# A nanobody against a Ralstonia DUF995 domain-containing protein

Target, a DUF995 domain-containing protein from Ralstonia (possibly a single domain of it): MGVALLCVSTVAFAQSEFKHLSAAEIKKAIVGKKLTDGAHWSDKFMPDGTLESIMHGQVQNGRWSVRGGQLCMAYPERKKTAEECYEVWRRGQVLEYRRDGVGIAQGDLVNK

Starting nanobody, numbered sequentially rather than by an antibody scheme: EVQLVESGGGLVQAGGSLRLSCVASGITFSNAFLAWYRQPPGNERDWVATIFGDRTYYADSVKGRFTVSRDNAKNTLYLQMNSLEPEDTATYYCWDLDSDIWGQGTLVTVSS

Structure prediction before any mutation:
Amino acid sequence: MGVALLCVSTVAFAQSEFKHLSAAEIKKAIVGKKLTDGAHWSDKFMPDGTLESIMHGQVQNGRWSVRGGQLCMAYPERKKTAEECYEVWRRGQVLEYRRDGVGIAQGDLVNK
Amino acid sequence: EVQLVESGGGLVQAGGSLRLSCVASGITFSNAFLAWYRQPPGNERDWVATIFGDRTYYADSVKGRFTVSRDNAKNTLYLQMNSLEPEDTATYYCWDLDSDIWGQGTLVTVSS
């Protein structure tokens, strides 16, 4: 049973690590998908470059892009709108937004 | 510097077909997220279709009639438009998500 246990352990360690996504990998992961914690927020990335974010039950319409290897989001309806850009890290179907090495948000990719 | 140049627009009768081209420079074409938009007279730009890698996406209004494709050797994005309707009359633009650069547009007029 040692061989089967070693194989399971190896796969589990590989799946447990977050990988820093490249620009192409970010787009491949998110386009046509929704990222959500299942409870508090969601970001839906449409193929037309638009973004629908929900936070605290409030819908915010914006745009997404990938620049400098980062996911950038802008919401023109906000009073003081600056584009916010994040590194994207991935573990299986989990994505994490990071800024300056700090995890800002984490969510699951879903097809909705 | 990213540059996008559309061509192939013109006057066509309803039920006809037309193929638009967009020649791109200054981008890594094979991994580019490229889209077609259109702006009907007196209206806002509407998303038409997106190609990214081997994935394609279409607005509901053109699905089944329009086909987006590309030729990586020629750095050229295509939009094949079949079964054209007067409502398809618009200036058609290509767009690169990563650079947020638009082409100059090419006018398509569909007569009834």

All structures and effects on binding described here are computed, not measured, and reflect how a structure prediction model judges each interface.

## The CDR3 aspartate and the CDR2 aromatics

The first variant carries Asp98Ser in the binder's CDR3, and it is expected to be a much weaker binder than the starting design. Asp98 forms a salt bridge with Lys27, which lies in a helix of the target. Serine is short and uncharged, so it cannot supply that pairing, and the model finds no reliable placement for the variant. The salt bridge probably helps hold the nanobody in position. The starting design remains the parent sequence, the best design so far and the one to which the next swap is applied.

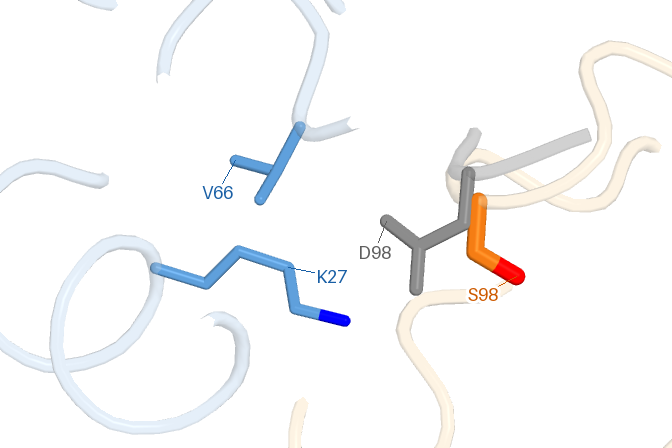
Asp98Ser laid onto the parent's pose near target Lys27 and Val66, with the old side chain in gray, the new one in orange and target residues in blue. Throughout, dashed lines are the polar contacts of just the one model drawn; only those that persist from model to model count as bonds in the text.

With Tyr57Asp in CDR2, predicted binding is reduced. The tyrosine ring rests against Val31 and Pro47, two nonpolar loop residues of the target. Aspartate offers them little surface and brings a charge that is costly to remove from water. The variant's pose is uncertain, but a poor match to this hydrophobic patch is a reasonable explanation. The parent sequence keeps Tyr57.

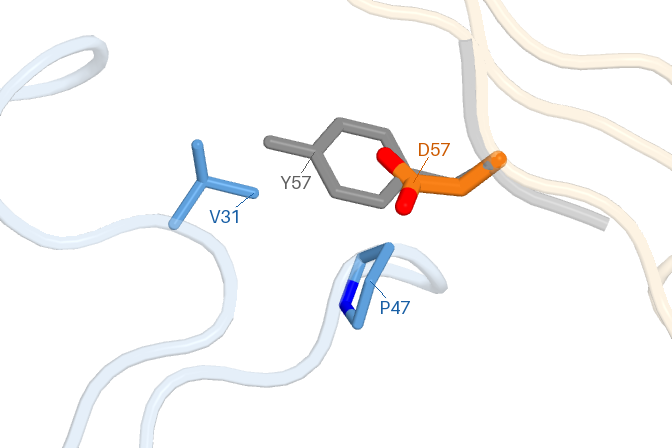
Tyr57Asp beside target Val31 and Pro47.

Phe52Tyr/Tyr57Phe, which in effect moves a hydroxyl group from one CDR2 ring to another, is disfavored by the calculation. In the parent sequence, Phe52 lies against the target's Lys27 and Lys28, whose long hydrocarbon stems can support an aromatic ring, while Tyr57 covers Val31 and Pro47. Both positions stay aromatic, yet the variant has no dependable pose. The contacts do not reveal which swap is responsible, and neither is kept.

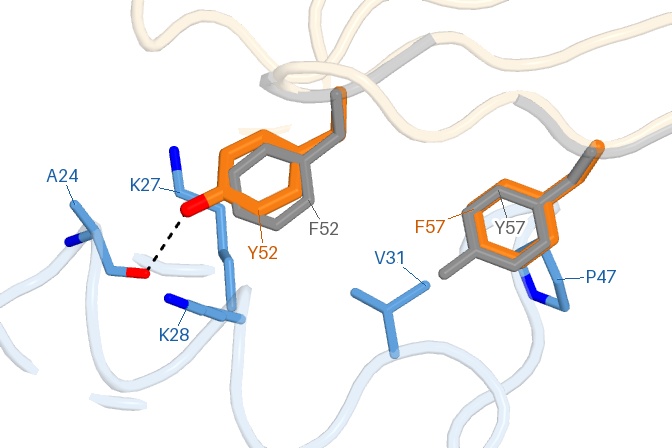
Phe52Tyr/Tyr57Phe with target Lys27, Lys28, Val31 and Pro47.

When Thr50Gly/Tyr57Thr is introduced into CDR2, computed binding goes down sharply. Both original residues engage the target's Pro47: Thr50 hydrogen bonds to its backbone, and Tyr57 packs against it and Val31. Glycine has no side chain to make the bond, and threonine covers far less area than tyrosine. The model cannot place this variant with confidence, plausibly because the hold on that loop is weakened from two sides. The parent sequence stands.

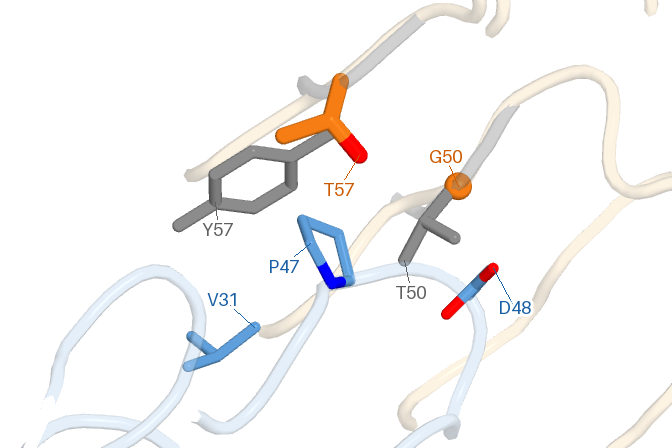
Thr50Gly/Tyr57Thr laid onto the parent's pose near target Val31, Pro47 and Asp48.

The variant Asn31Asp/Tyr57Ser is expected to be a far weaker binder. The binder's Asn31, in CDR1, only grazes target Lys27, and aspartate adds a negative charge with little change in shape. Serine at position 57 removes the ring that covers target Val31 and Pro47. No clear pose emerges. The missing ring is the likelier cause, given the result for Tyr57Asp, although the two swaps are not separated here and both are dropped.

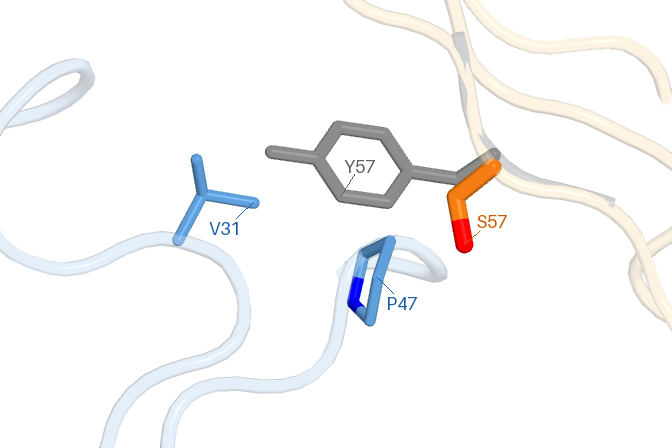
Tyr57Ser laid onto the parent's pose beside target Val31 and Pro47.

For Phe52Gln/Tyr57Ile, predicted binding is greatly reduced. Glutamine puts a flexible polar side chain where Phe52 meets the target's helical lysines. Isoleucine keeps position 57 hydrophobic, but its branched shape lacks the reach and flat face that tyrosine presents to Val31 and Pro47. With both rings gone, the model settles on no convincing arrangement. Either loss could matter, and the parent sequence retains both aromatics.

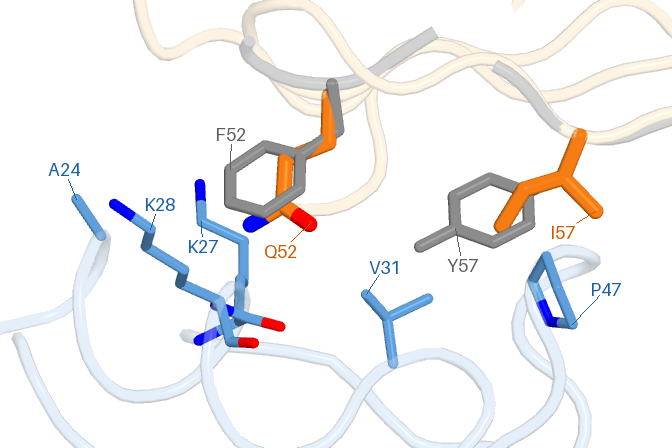
Phe52Gln/Tyr57Ile laid onto the parent's pose near target Lys27, Lys28, Val31 and Pro47.

## Facing the target's helix

Phe52Arg/Asp98Glu is strongly disfavored by the calculation. Both positions contact target Lys27 in the parent sequence, Phe52 by packing and Asp98 through its charge. Arginine would bring a positive group close to Lys27 and Lys28, where repulsion is likely. Glutamate preserves the negative charge but carries it one carbon farther out, which may spoil the geometry of the salt bridge. The pose is unresolved, so this variant cannot show whether glutamate alone would be tolerated, and it is set aside.

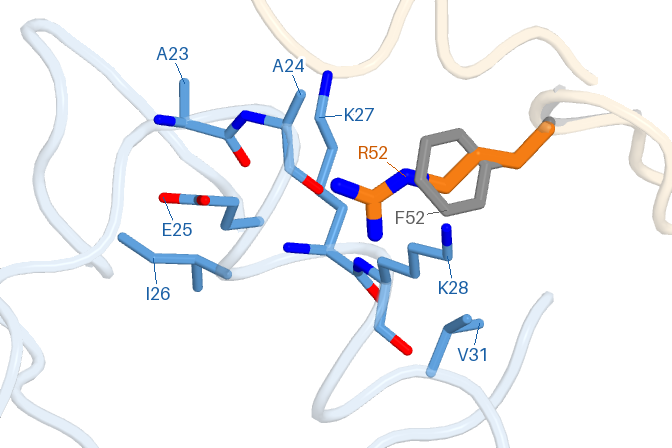
Phe52Arg laid onto the parent's pose, with target residues including Ala24, Lys27, Lys28 and Val31.

Computed binding goes down steeply with Asn31Ser/Asp98Leu. The CDR1 swap shortens a residue that makes only marginal contact with target Lys27. The CDR3 swap is chemically more drastic, since leucine resembles aspartate in outline but cannot pair with a lysine's charge. As with Asp98Ser, no trustworthy pose is found, and loss of the salt bridge could account for both results. The starting design is still the parent sequence.

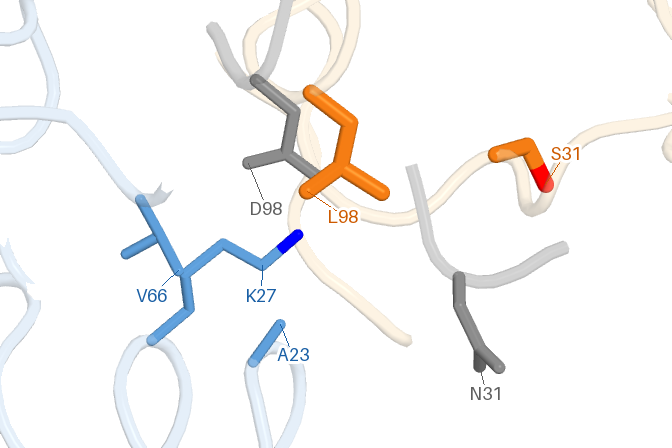
Asn31Ser/Asp98Leu laid onto the parent's pose near target Ala23, Lys27 and Val66.

## Around the target's Val31 and Pro47

With Tyr57Trp, predicted binding is improved. Tryptophan packs against the same target residues as tyrosine, Val31 and Pro47, so the gain involves no new partner. Its larger double ring probably covers the patch more fully, and proline rings often stack well on aromatic faces. This reading fits the earlier variants, all of which fare worse when they carry something smaller than tyrosine here, although most also carry a second swap. Trp57 enters the parent sequence.

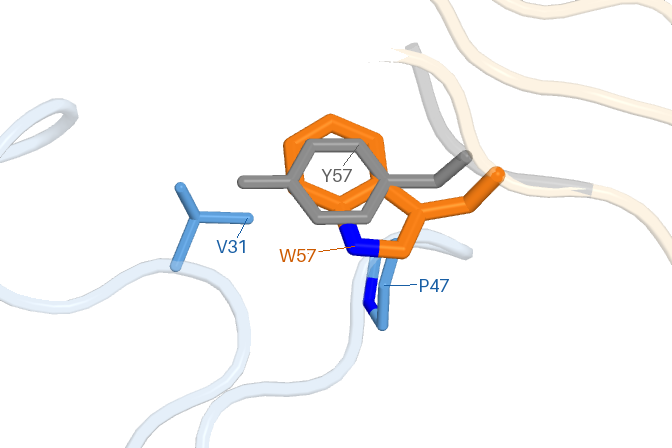
Tyr57Trp beside target Val31 and Pro47.

Arg55Gly, also in CDR2, leaves predicted binding essentially unchanged. The binder's Arg55 hydrogen bonds to the backbone of target Val31 in the current parent, whereas glycine makes no lasting contact. In the starting design the same arginine reaches the backbone of Lys28 instead. A long side chain that changes partners and can be removed at so little cost probably contributes little. With no gain from the swap, the parent sequence keeps Arg55.

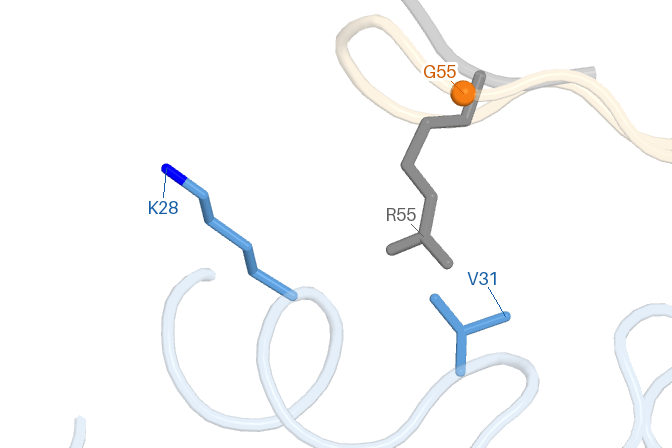
Arg55Gly near target Lys28 and Val31.

The calculation strongly disfavors Phe33Asp/Asp98Trp. Phe33, in CDR1, nestles among the target's Lys27, Val31, Pro47 and Trp64, while Asp98 both touches Lys27 and pairs with its charge. The variant puts a carboxylate in largely nonpolar surroundings and a bulky neutral ring where a carboxylate belongs in the parent. Either mismatch might explain why the model cannot dock it reliably. Neither swap is carried forward.

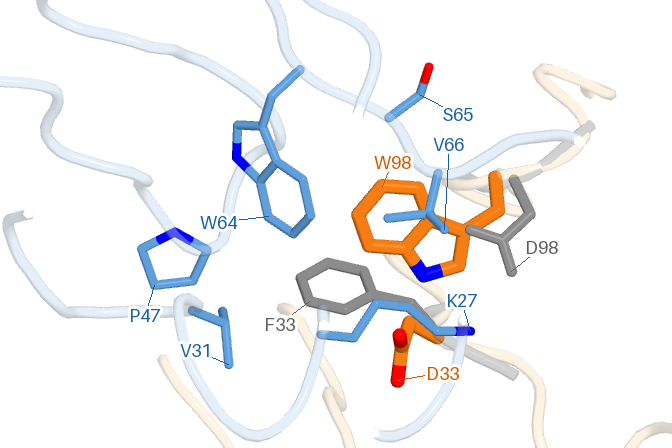
Phe33Asp/Asp98Trp laid onto the parent's pose near target Lys27, Val31, Pro47, Trp64 and Val66.

Asn31Asp/Phe33Met changes two CDR1 residues, and the variant is expected to be a stronger binder. Residue 31 hydrogen bonds through its backbone to target Lys27 both before and after the swap, and the added negative charge may suit the nearby lysine. Met33 gives up phenylalanine's contact with Lys27 but still packs against target Val31, Pro47 and Trp64, where its flexible nonpolar chain may fit more easily. The contacts do not clearly explain the gain or assign it to one swap. Both join the parent sequence, and the presence of Asp31 here supports the idea that Ser57 is the main liability in Asn31Asp/Tyr57Ser.

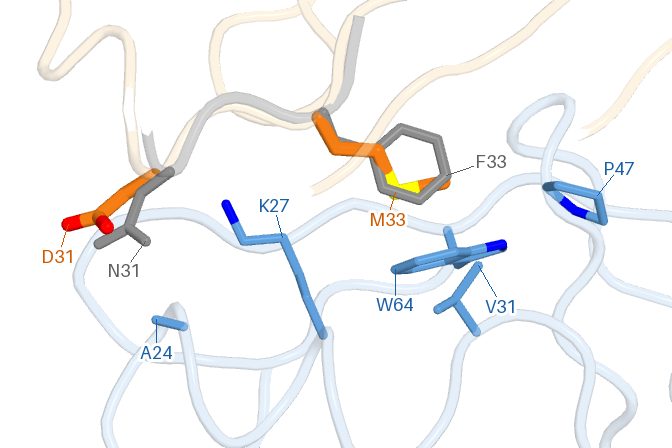
Asn31Asp/Phe33Met with target Lys27, Val31, Pro47 and Trp64.

With Thr50Glu/Asp98Ser, computed binding goes down by a large margin. In the parent sequence, Thr50 packs against target Pro47 and hydrogen bonds to its backbone, while Asp98 forms the Lys27 salt bridge and also touches Val66. The variant adopts a different pose, in which Glu50 lies against the target's Met55 and hydrogen bonds to His56, and Ser98 has no persistent partner. New contacts therefore need not mean a better interface. Because Asp98Ser is damaging by itself in the starting design, the effect of Glu50 remains uncertain. The parent sequence is retained.

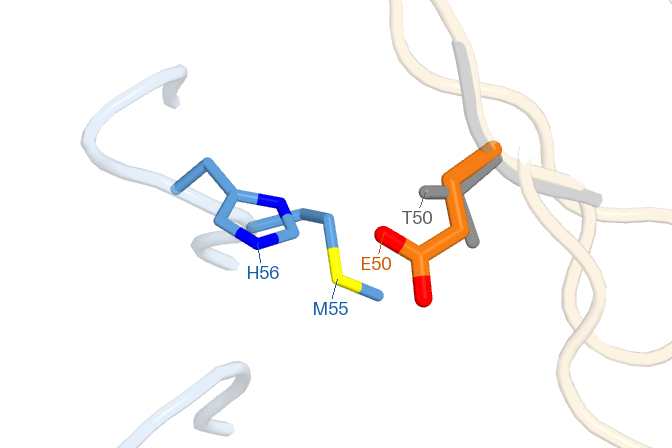
Thr50Glu near target Met55 and His56, with the parent binder laid onto the variant's pose.

## CDR3 and the target's strands

Trp95Lys/Leu97Asn, a pair of CDR3 swaps, is favored by the calculation. In the parent, Trp95 packs against target Gly49, and Leu97 against Trp64 and Ser65, all of them strand residues. Lys95 makes no steady contact, but Asn97 hydrogen bonds to the backbone of Trp64, and the neighboring Asp98 gains a hydrogen bond to the backbone of Val66. Exposed backbone along a strand offers polar groups that leucine's side chain cannot satisfy, so CDR3 may now sit against it more precisely. Removing the bulky tryptophan could also help the loop settle. The swaps are not tested separately, and both become part of the parent sequence.

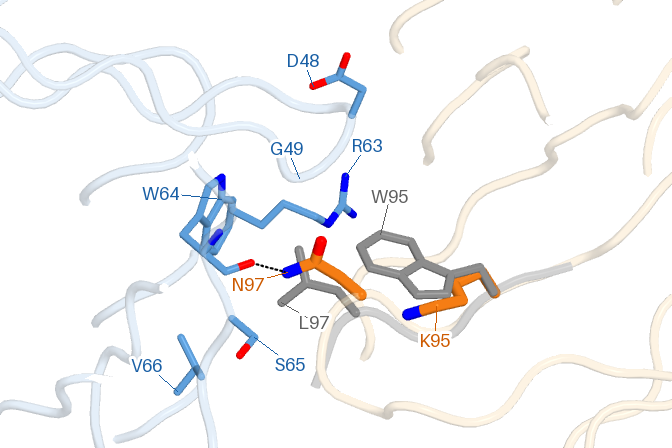
Trp95Lys/Leu97Asn with target Asp48, Gly49, Trp64, Ser65 and Val66.

The single swap Asp98Val gives a variant that is expected to be a much weaker binder. Asp98 now links two parts of the target, pairing with Lys27 in the helix while packing against Val66 and hydrogen bonding to its backbone. Valine could offer nonpolar contact, but its side chain has neither a charge nor hydrogen bonding groups, and the variant has no well-defined pose. As with serine, losing the carboxylate is the likely cause. Asp98 stays.

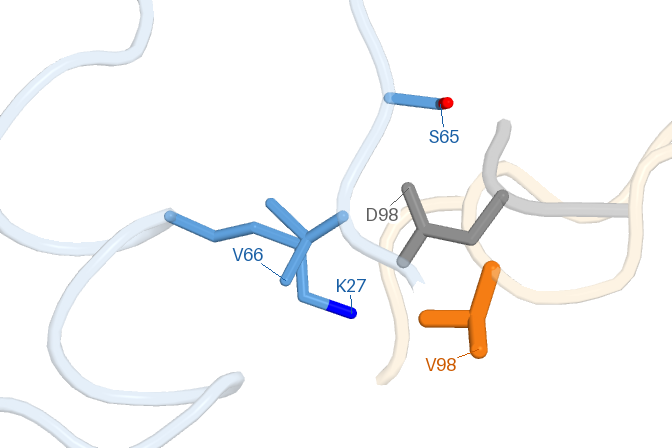
Asp98Val laid onto the parent's pose near target Lys27, Ser65 and Val66.

For Arg55Val/Asp98Tyr, predicted binding is again greatly reduced. The binder's Arg55 only brushes target Lys28 and Val31 in this parent, and its earlier replacement by glycine has little effect. Suspicion therefore falls mainly on Tyr98, whose large neutral ring cannot reproduce the salt bridge to Lys27 and may crowd the strand at Val66. The model gives no reliable pose with which to check this, and the parent sequence is left as it is.

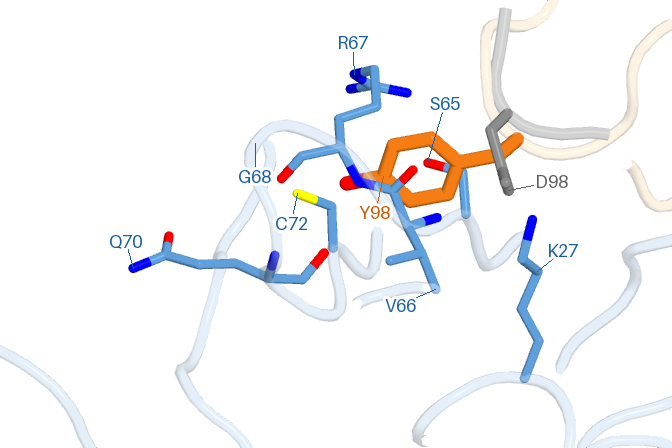
Asp98Tyr laid onto the parent's pose, with target residues including Lys27, Ser65, Val66 and Arg67.

## The complete interface

The best design overall carries Asn31Asp/Phe33Met/Tyr57Trp/Trp95Lys/Leu97Asn. Its interface is modelled with confidence, and it is expected to be a far stronger binder than the starting nanobody.

Its sequence is: EVQLVESGGGLVQAGGSLRLSCVASGITFSDAMLAWYRQPPGNERDWVATIFGDRTWYADSVKGRFTVSRDNAKNTLYLQMNSLEPEDTATYYCKDNDSDIWGQGTLVTVSS

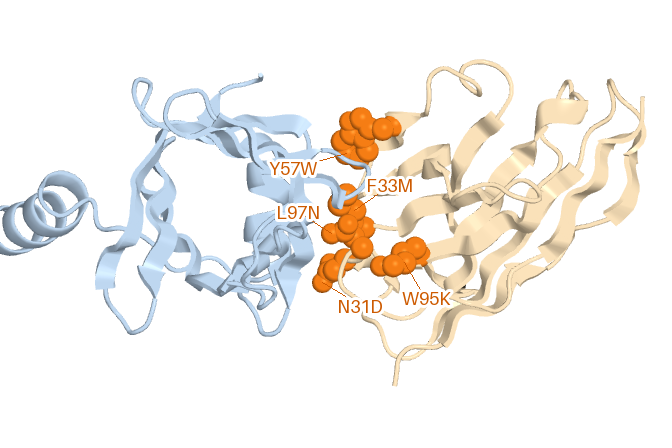
The whole final complex, with the target in pale blue, the binder in pale orange and the side chains that differ from the start as orange spheres.

Against this target, the predictions favor keeping aspartate at binder position 98, where it pairs with target Lys27 and bonds to the backbone of Val66. Serine and valine are each strongly disfavored there, as is every double swap that replaces it. Beside it, they favor Asn97, which bonds to the backbone of target Trp64, in combination with Lys95.

Over the target's nonpolar patch, the predictions favor a large aromatic side chain at position 57, with tryptophan preferred to tyrosine against Val31 and Pro47. They also favor hydrophobic Met33, which reaches those residues and Trp64, together with Asp31 near target Lys27. Phe52 against the helical lysines and Thr50 on the backbone of Pro47 are worth preserving, although both are changed only in double swaps. The framework residues Tyr37 and Trp47 contact target Asp48 but are untested, while the binder's Arg55 appears dispensable.

The predictions argue against removing the carboxylate at position 98 or putting small or charged side chains on the Val31 and Pro47 patch. Less certainly, they also argue against adding a positive charge at position 52, next to the target's lysines.